# Substitutions in an antibody Fv against a Streptomyces beta-galactosidase C-terminal domain

Target sequence: MTGPYAGHRDVETAHRVTPDGTTLLFLLNHGARAAHLTAHAPAADLLTGKRVERGDALPLGPRSVAVLRLQ

Starting Fv: VH: QVQLQESGPGLVKPSETLSLTCTVSGGSISGIAYLDGWIRQPPGKGLEWIGSILSSGRTYYNPSLKSRVTISVDTSKNQFSLKMNSMTAADTAVYYCARGFAAINLDTGVVLRVIFLYWGQGTLVTVSS VL: QSALTQPPSVSGAPGQRVAISCTGSSAYIGADKYVHWYQQLPRTAPKLLIYGSNSRESGVPDRFSGSQSGTSASLVITGLQPEDEADYFCQSFDSSVGVAVFGTGTKVTVL

Structure prediction before any mutation:
């Protein structure tokens, strides 16, 4: 597995490009422990509005899903 | 691009069952975070969520409507559907299908937060004798 | 009575500022409870405008902003334009019972 989040064994990633050219990033943590990700691009969580910049901590709880709009 | 289109009758008699279908094009019906559903709007009034379905088949319903609503998915046709029994004049409304996304706890299956990103154009359903 | 209450209408002249409140209980607005805003232009479907209480959807002008404090959320339009005349709805979710709720709706009129 390659890609910016490939170092996290239990974290699955998926991308969808929307018609306006933005990308939705789906992060799924299948593990029993929190995943301590680092954001590789500016993004906003579609459900919480929380924003991250490249290099910011991006914690993903155990067995949790996040849906991010890449900025 | 993802597009949603409602189809079904525009006129339903009192006490009969409404049956509507939403066809999804430009994208798959399947997705772990997808929460597809139905929202209605009586003429001149606000929006009322009816219910939604995950790609797993798990359903969530407005408690005030739950006893007479069934939502289902047909992945082979890229469609999801609404059935609502015992229609009355108070059920006259524009019915929208919508694709939402959900934050989910994967262990419990509990949906924590939802948003509705893509909407169909809506279809008017009139309940009249 | 809806769990999310909005004023029925607000109005302003072009260029002015209008604000729309969305008030609920802590089941709907508060810590870890986020509010989304939808714009419904006349005779059209609603479309997402603000998500997560304060983030603009793609293509939404920066004259639209959202915020949340306590058990209330707010949508603000500055520099009001004629095309902003629409109905606006807030939306939240009560995860304890699995219920999505829309606010009562606000009609914005541009004078």

The site combined a hydrophobic strand surface on the target (Leu24, Phe26, Leu28, Val65) with its Leu46–Thr48 loop and nearby arginines. The heavy chain covered the strands, and both chains met the loop. Numbering is sequential along each chain.

All structures and binding outcomes here were predicted by computer, not measured. Each design was built on the template, the best sequence so far, and replaced it only if predicted to be better.

## Heavy-chain R113Y and light-chain S55N

Given R113Y and S55N, the design was expected to fall far short of the template. Heavy-chain Arg113 had rested against target Leu47 and Thr48, while light-chain Ser55 hydrogen-bonded to target Arg51 and the Gly49 backbone. No reliable pose emerged, and either substitution could have disturbed this grip.

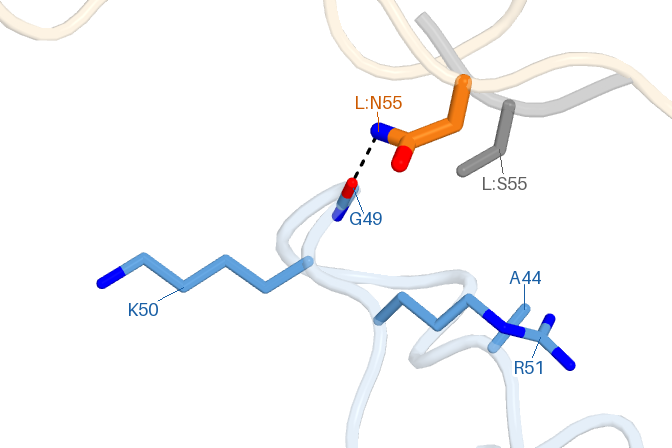
Light-chain S55N near target Gly49 and Arg51, with the old side chain gray, the new one orange and target residues blue. Each close-up shows one of several predicted models, with close polar atoms joined by dashes; a bond that most other predictions lack is treated as absent in the text.

## Heavy-chain L117F

After L117F, predicted affinity was much lower. Leu117 in CDR-H3 had only grazed target Leu24, Leu46 and Arg69. The variant could not be placed confidently, perhaps because a rigid ring needed more room than leucine.

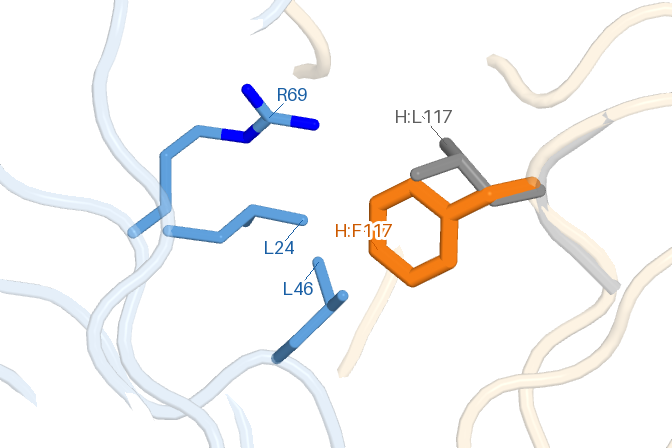
Heavy-chain L117F, overlaid on the template's pose, near target Leu24, Leu46 and Arg69.

## Heavy-chain I115V and light-chain N54G

The I115V/N54G design was a better predicted binder and became the template. Heavy-chain Val115 kept isoleucine's contacts with target Leu46 and Leu47. Light-chain Gly54 gave up asparagine's faint touch on target Gly49 and Arg51, and neighboring Ser55 lost its hydrogen bond to Arg51. These contacts did not explain the gain, and neither substitution was tested alone.

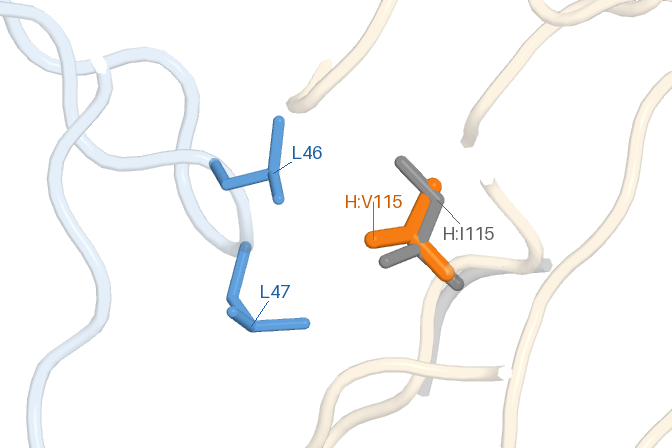
Heavy-chain I115V beside target Leu46 and Leu47.

## Heavy-chain A102G and light-chain Y34R

With A102G and Y34R, the design was expected to trail the template badly. Heavy-chain Ala102 had brushed target Leu47, Val65 and Val67, and light-chain Tyr34 had leaned on target Thr48. No dependable pose remained. Arginine may have been unwelcome near target Lys50, though this pair alone could not show that.

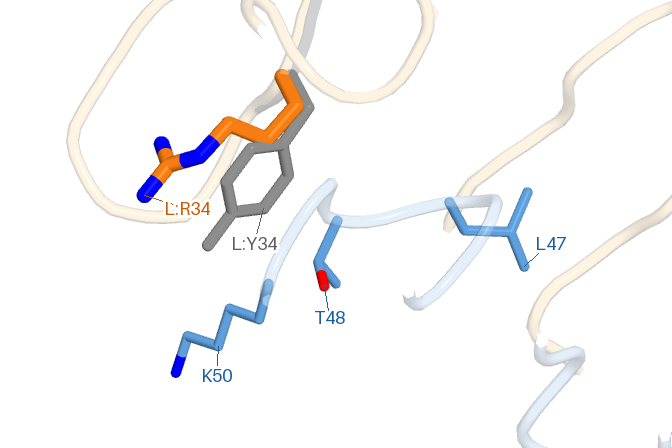
Light-chain Y34R near target Leu47, Thr48 and Lys50.

## Heavy-chain F101L and A102I

After F101L and A102I, computed affinity dropped sharply, leaving no trustworthy pose. Phe101 had nestled among target Leu24, Phe26 and Leu46, with Ala102 close to target Leu47, Val65 and Val67. Losing the ring, crowding its neighbor's space, or both could have been responsible.

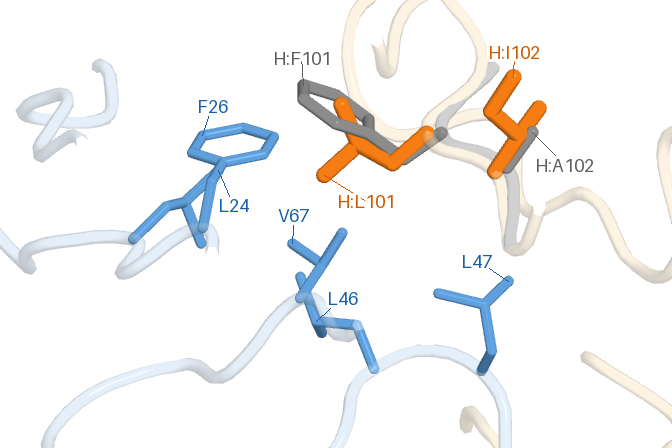
Heavy-chain F101L and A102I near target Leu24, Phe26, Leu46, Leu47 and Val67.

## Light-chain E57Y

The E57Y design was a worse predicted binder than the template. Glu57 had formed a salt bridge with target Arg69. Tyrosine lay against target Arg69 and Leu46 instead, but that packing apparently did not repay the lost charge pairing.

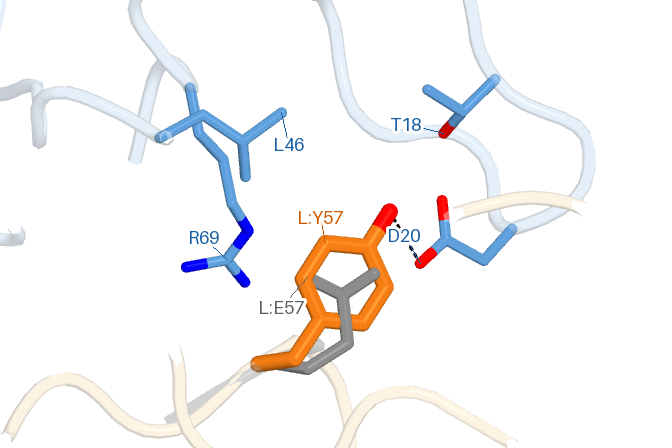
Light-chain E57Y near target Leu46 and Arg69.

## Heavy-chain A102G

Given A102G alone, the design was expected to roughly equal the template, which stayed. Glycine skimmed target Leu47, Val65 and Val67 just as alanine had, so the methyl group seemed dispensable. This pointed to light-chain Y34R as the likely problem in the earlier pair.

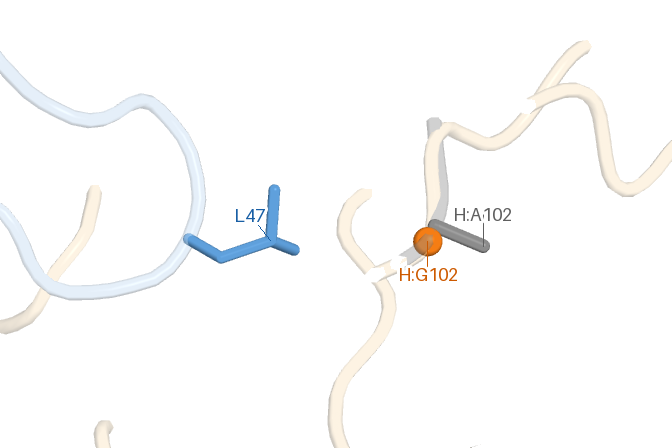
Heavy-chain A102G beside target Leu47.

## Heavy-chain Y34F and light-chain Y51D

After Y34F and Y51D, modelled affinity was far lower, with no convincing pose. Heavy-chain Tyr34 had contacted target Phe26, and light-chain Tyr51, a framework residue, had covered target Ala44, Asp45, Leu46 and Gly49. Y51D was the likelier cause, since it removed a ring and introduced negative charge near target Asp45, but it was not isolated.

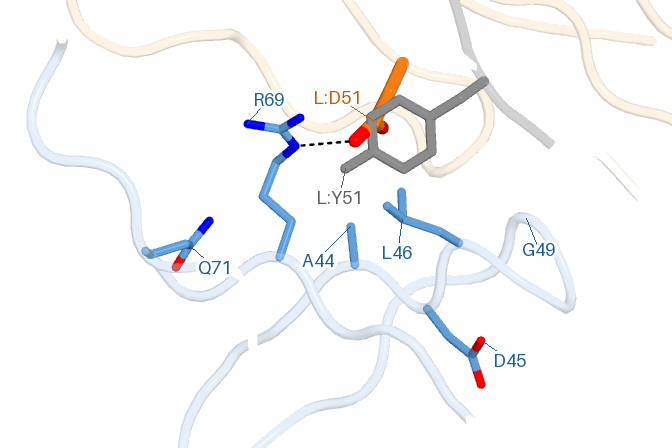
Light-chain Y51D near target Ala44, Asp45, Leu46 and Gly49.

## Heavy-chain I104F

The I104F design was predicted to bind better and became the template. Phenylalanine kept isoleucine's backbone hydrogen bond with target Val65 and added packing against that residue, plausibly burying more hydrophobic surface. Elsewhere, heavy-chain Ile32 gained contact with target Phe26, while heavy-chain Leu106 lost contact with target Ser64.

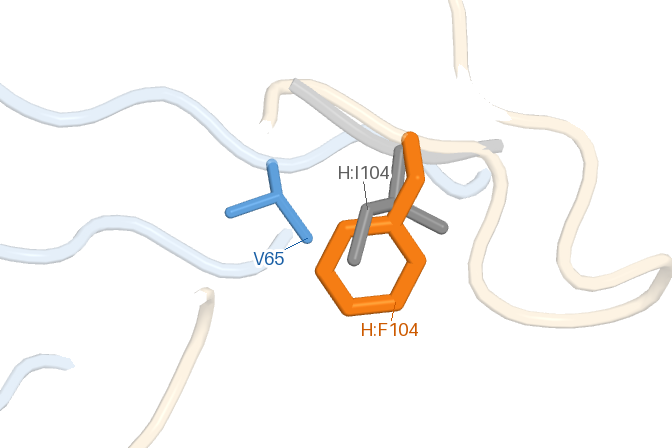
Heavy-chain I104F beside target Val65.

## Light-chain G52I

Given G52I, the design was expected to fall well below the template. Gly52 in CDR-L2 had lightly touched target Leu47, Thr48 and Gly49. The variant found no reliable placement, suggesting that a branched side chain did not fit so near the target loop.

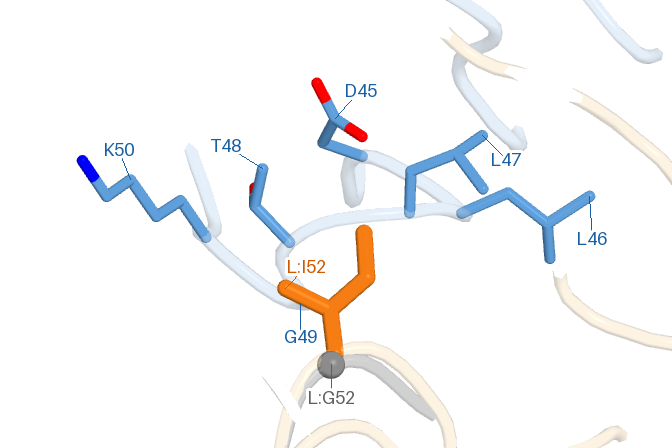
Light-chain G52I, overlaid on the template's pose, near target Leu47, Thr48 and Gly49.

## Heavy-chain A102M and light-chain Y51R

After A102M and Y51R, predicted affinity was much lower and the pose uncertain. Methionine added bulk where heavy-chain Ala102 had grazed target Leu47, Val65 and Val67. Arginine replaced the light-chain ring covering target Ala44–Leu46 and Gly49. Both positions had appeared in earlier losing pairs, so the blame remained unresolved.

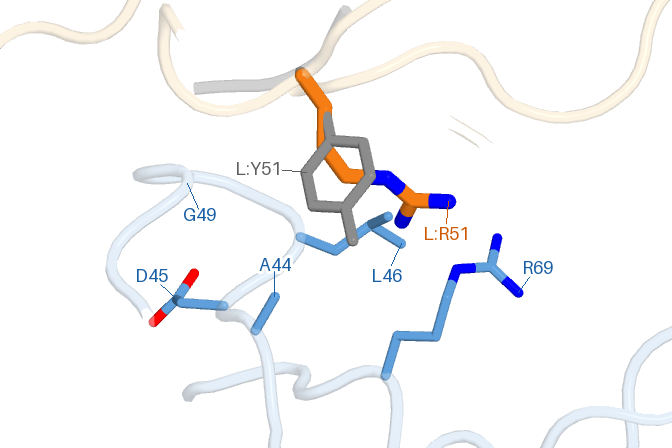
Light-chain Y51R, overlaid on the template's pose, near target Ala44, Asp45, Leu46 and Gly49.

## Heavy-chain Y118F

The Y118F design was about as good a predicted binder as the template and was not kept. Either ring rested on target Pro19, so the hydroxyl appeared unimportant. Light-chain Ser58 lost contact with target Asp20 at no evident cost.

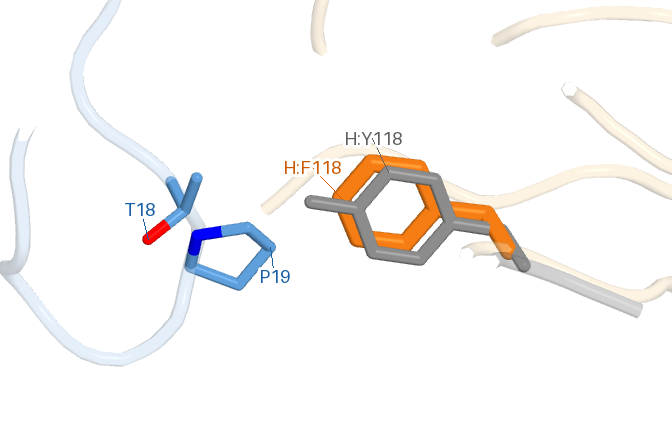
Heavy-chain Y118F beside target Thr18 and Pro19.

## Heavy-chain D36A

Given D36A, the design was expected to surpass the template, and it was carried forward. Neither aspartate nor alanine made lasting contact with the target, so the effect was presumably indirect, perhaps a resettling of the loops. Heavy-chain Phe101 reached target Val67, and light-chain Ser53 gained hydrogen bonding to the target Thr48 backbone. Meanwhile, heavy-chain Gln1 and Tyr118 left target Pro19, and heavy-chain Val115 left target Leu46.

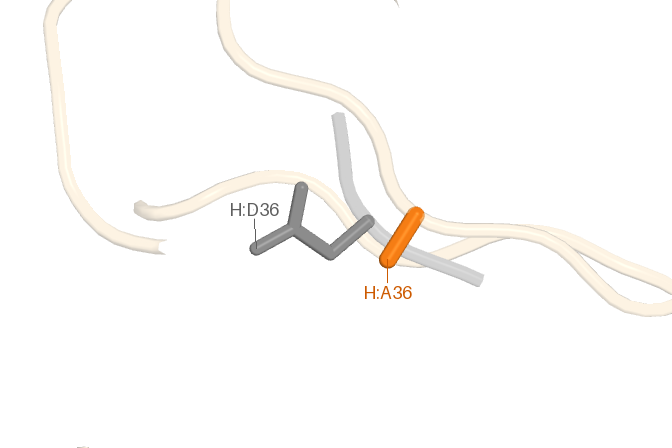
Heavy-chain D36A, with no target residue close enough to draw.

## Light-chain G52A

After G52A, computed affinity was far lower. Alanine pressed on target Thr48, which glycine had only brushed. Light-chain Tyr34 lost its hydrogen bond and packing with target Lys50, and light-chain His36 lost target Leu47. Even a methyl group seemed enough to pry neighboring contacts apart.

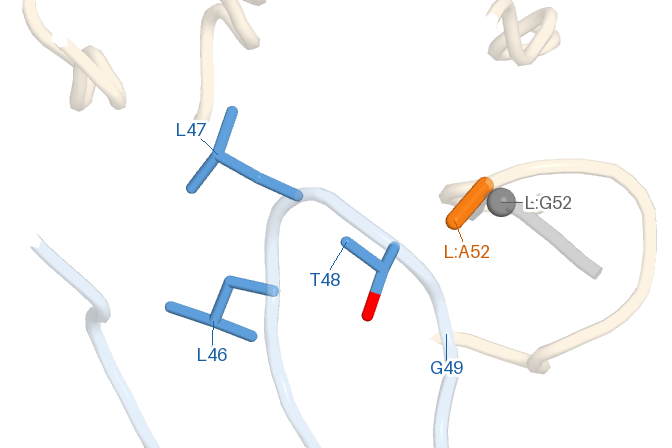
Light-chain G52A beside target Leu46, Leu47, Thr48 and Gly49.

## Heavy-chain G26S and S30A

The G26S/S30A design was a predicted binder roughly on par with the template, which stayed. Ser26 met target Pro19 more fully than glycine had, while heavy-chain position 30 had no steady target contact either way. This edge of the site seemed to offer little.

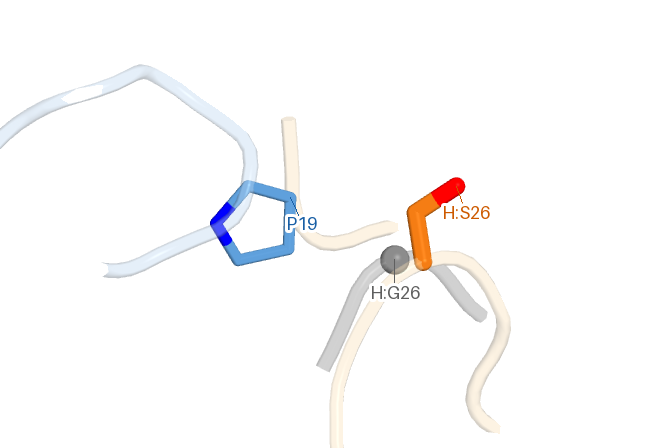
Heavy-chain G26S beside target Pro19.

## Heavy-chain F101M and D107W

Given F101M and D107W, the design was expected to about match the template and was not adopted. Met101 kept target Phe26 and Val67 but lost Leu24 and Leu46. Trp107 lay against target Arg63 without aspartate's salt bridge. Tryptophan can stack on arginine, which may have compensated, but the separate effects were unknown.

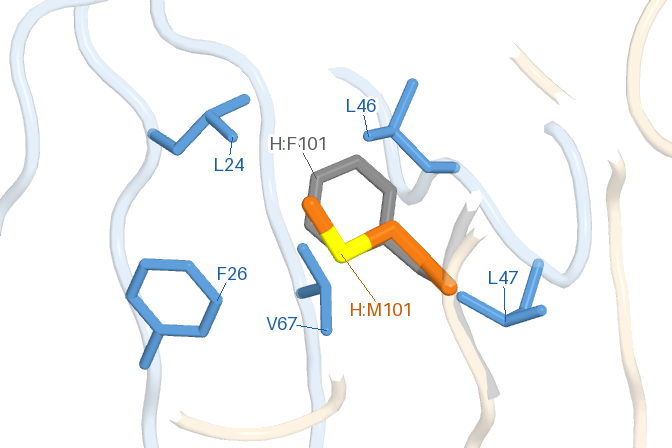
Heavy-chain F101M near target Leu24, Phe26, Leu46, Leu47 and Val67.

## Light-chain G52S

After G52S, predicted affinity was again far lower, with no credible pose. Serine, though small and polar, could not stand in for glycine beside target Leu47–Gly49. Together with isoleucine and alanine, it suggested that this position lacked room for a side chain or needed glycine's backbone flexibility.

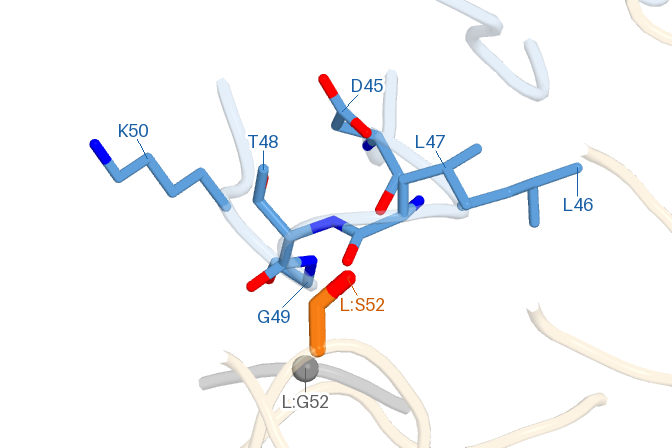
Light-chain G52S, overlaid on the template's pose, near target Leu47, Thr48 and Gly49.

## The best design and what this target wants

The best design carried heavy-chain D36A, I104F and I115V plus light-chain N54G. It had a confidently modelled interface and was predicted to bind far better than the starting Fv.

Final Fv: VH: QVQLQESGPGLVKPSETLSLTCTVSGGSISGIAYLAGWIRQPPGKGLEWIGSILSSGRTYYNPSLKSRVTISVDTSKNQFSLKMNSMTAADTAVYYCARGFAAFNLDTGVVLRVVFLYWGQGTLVTVSS VL: QSALTQPPSVSGAPGQRVAISCTGSSAYIGADKYVHWYQQLPRTAPKLLIYGSGSRESGVPDRFSGSQSGTSASLVITGLQPEDEADYFCQSFDSSVGVAVFGTGTKVTVL

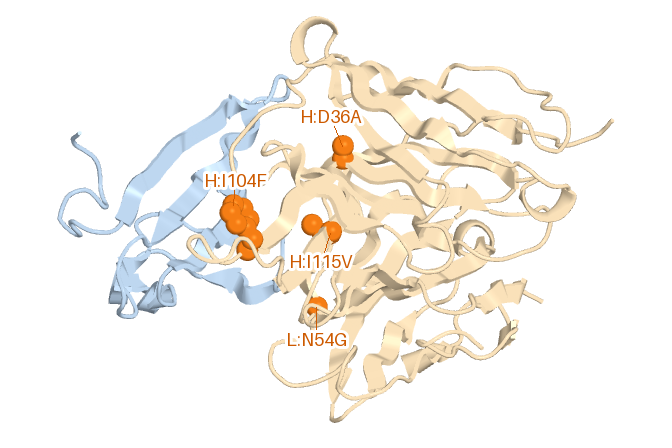
The final complex, with the target pale blue, the Fv pale orange and side chains that differ from the start as orange spheres.

On the target strands, the predictions favored hydrophobic heavy-chain side chains: Ile32, Ala33, Tyr34 and Phe101 around target Phe26, and Phe104 and Leu106 at target Val65. Alanine was preferred to aspartate at heavy-chain position 36, away from direct contact.

The target's Leu46–Lys50 stretch was held by heavy-chain Arg113 and Val115, light-chain aromatics Tyr34, His36 and Tyr51, and hydrogen bonds from light-chain Ser53 and Ser55. Glycine was strongly favored at light-chain position 52. Light-chain Glu57 supplied the preferred negative charge opposite target Arg69, whereas heavy-chain Asp107's salt bridge to target Arg63 appeared replaceable, at least alongside F101M.

The predictions argued against any tested side chain at light-chain 52 and against phenylalanine at heavy-chain 117. Less certainly, because the evidence came from pairs, they also disfavored bulk at heavy-chain 102 and charged replacements for light-chain Tyr34 or Tyr51.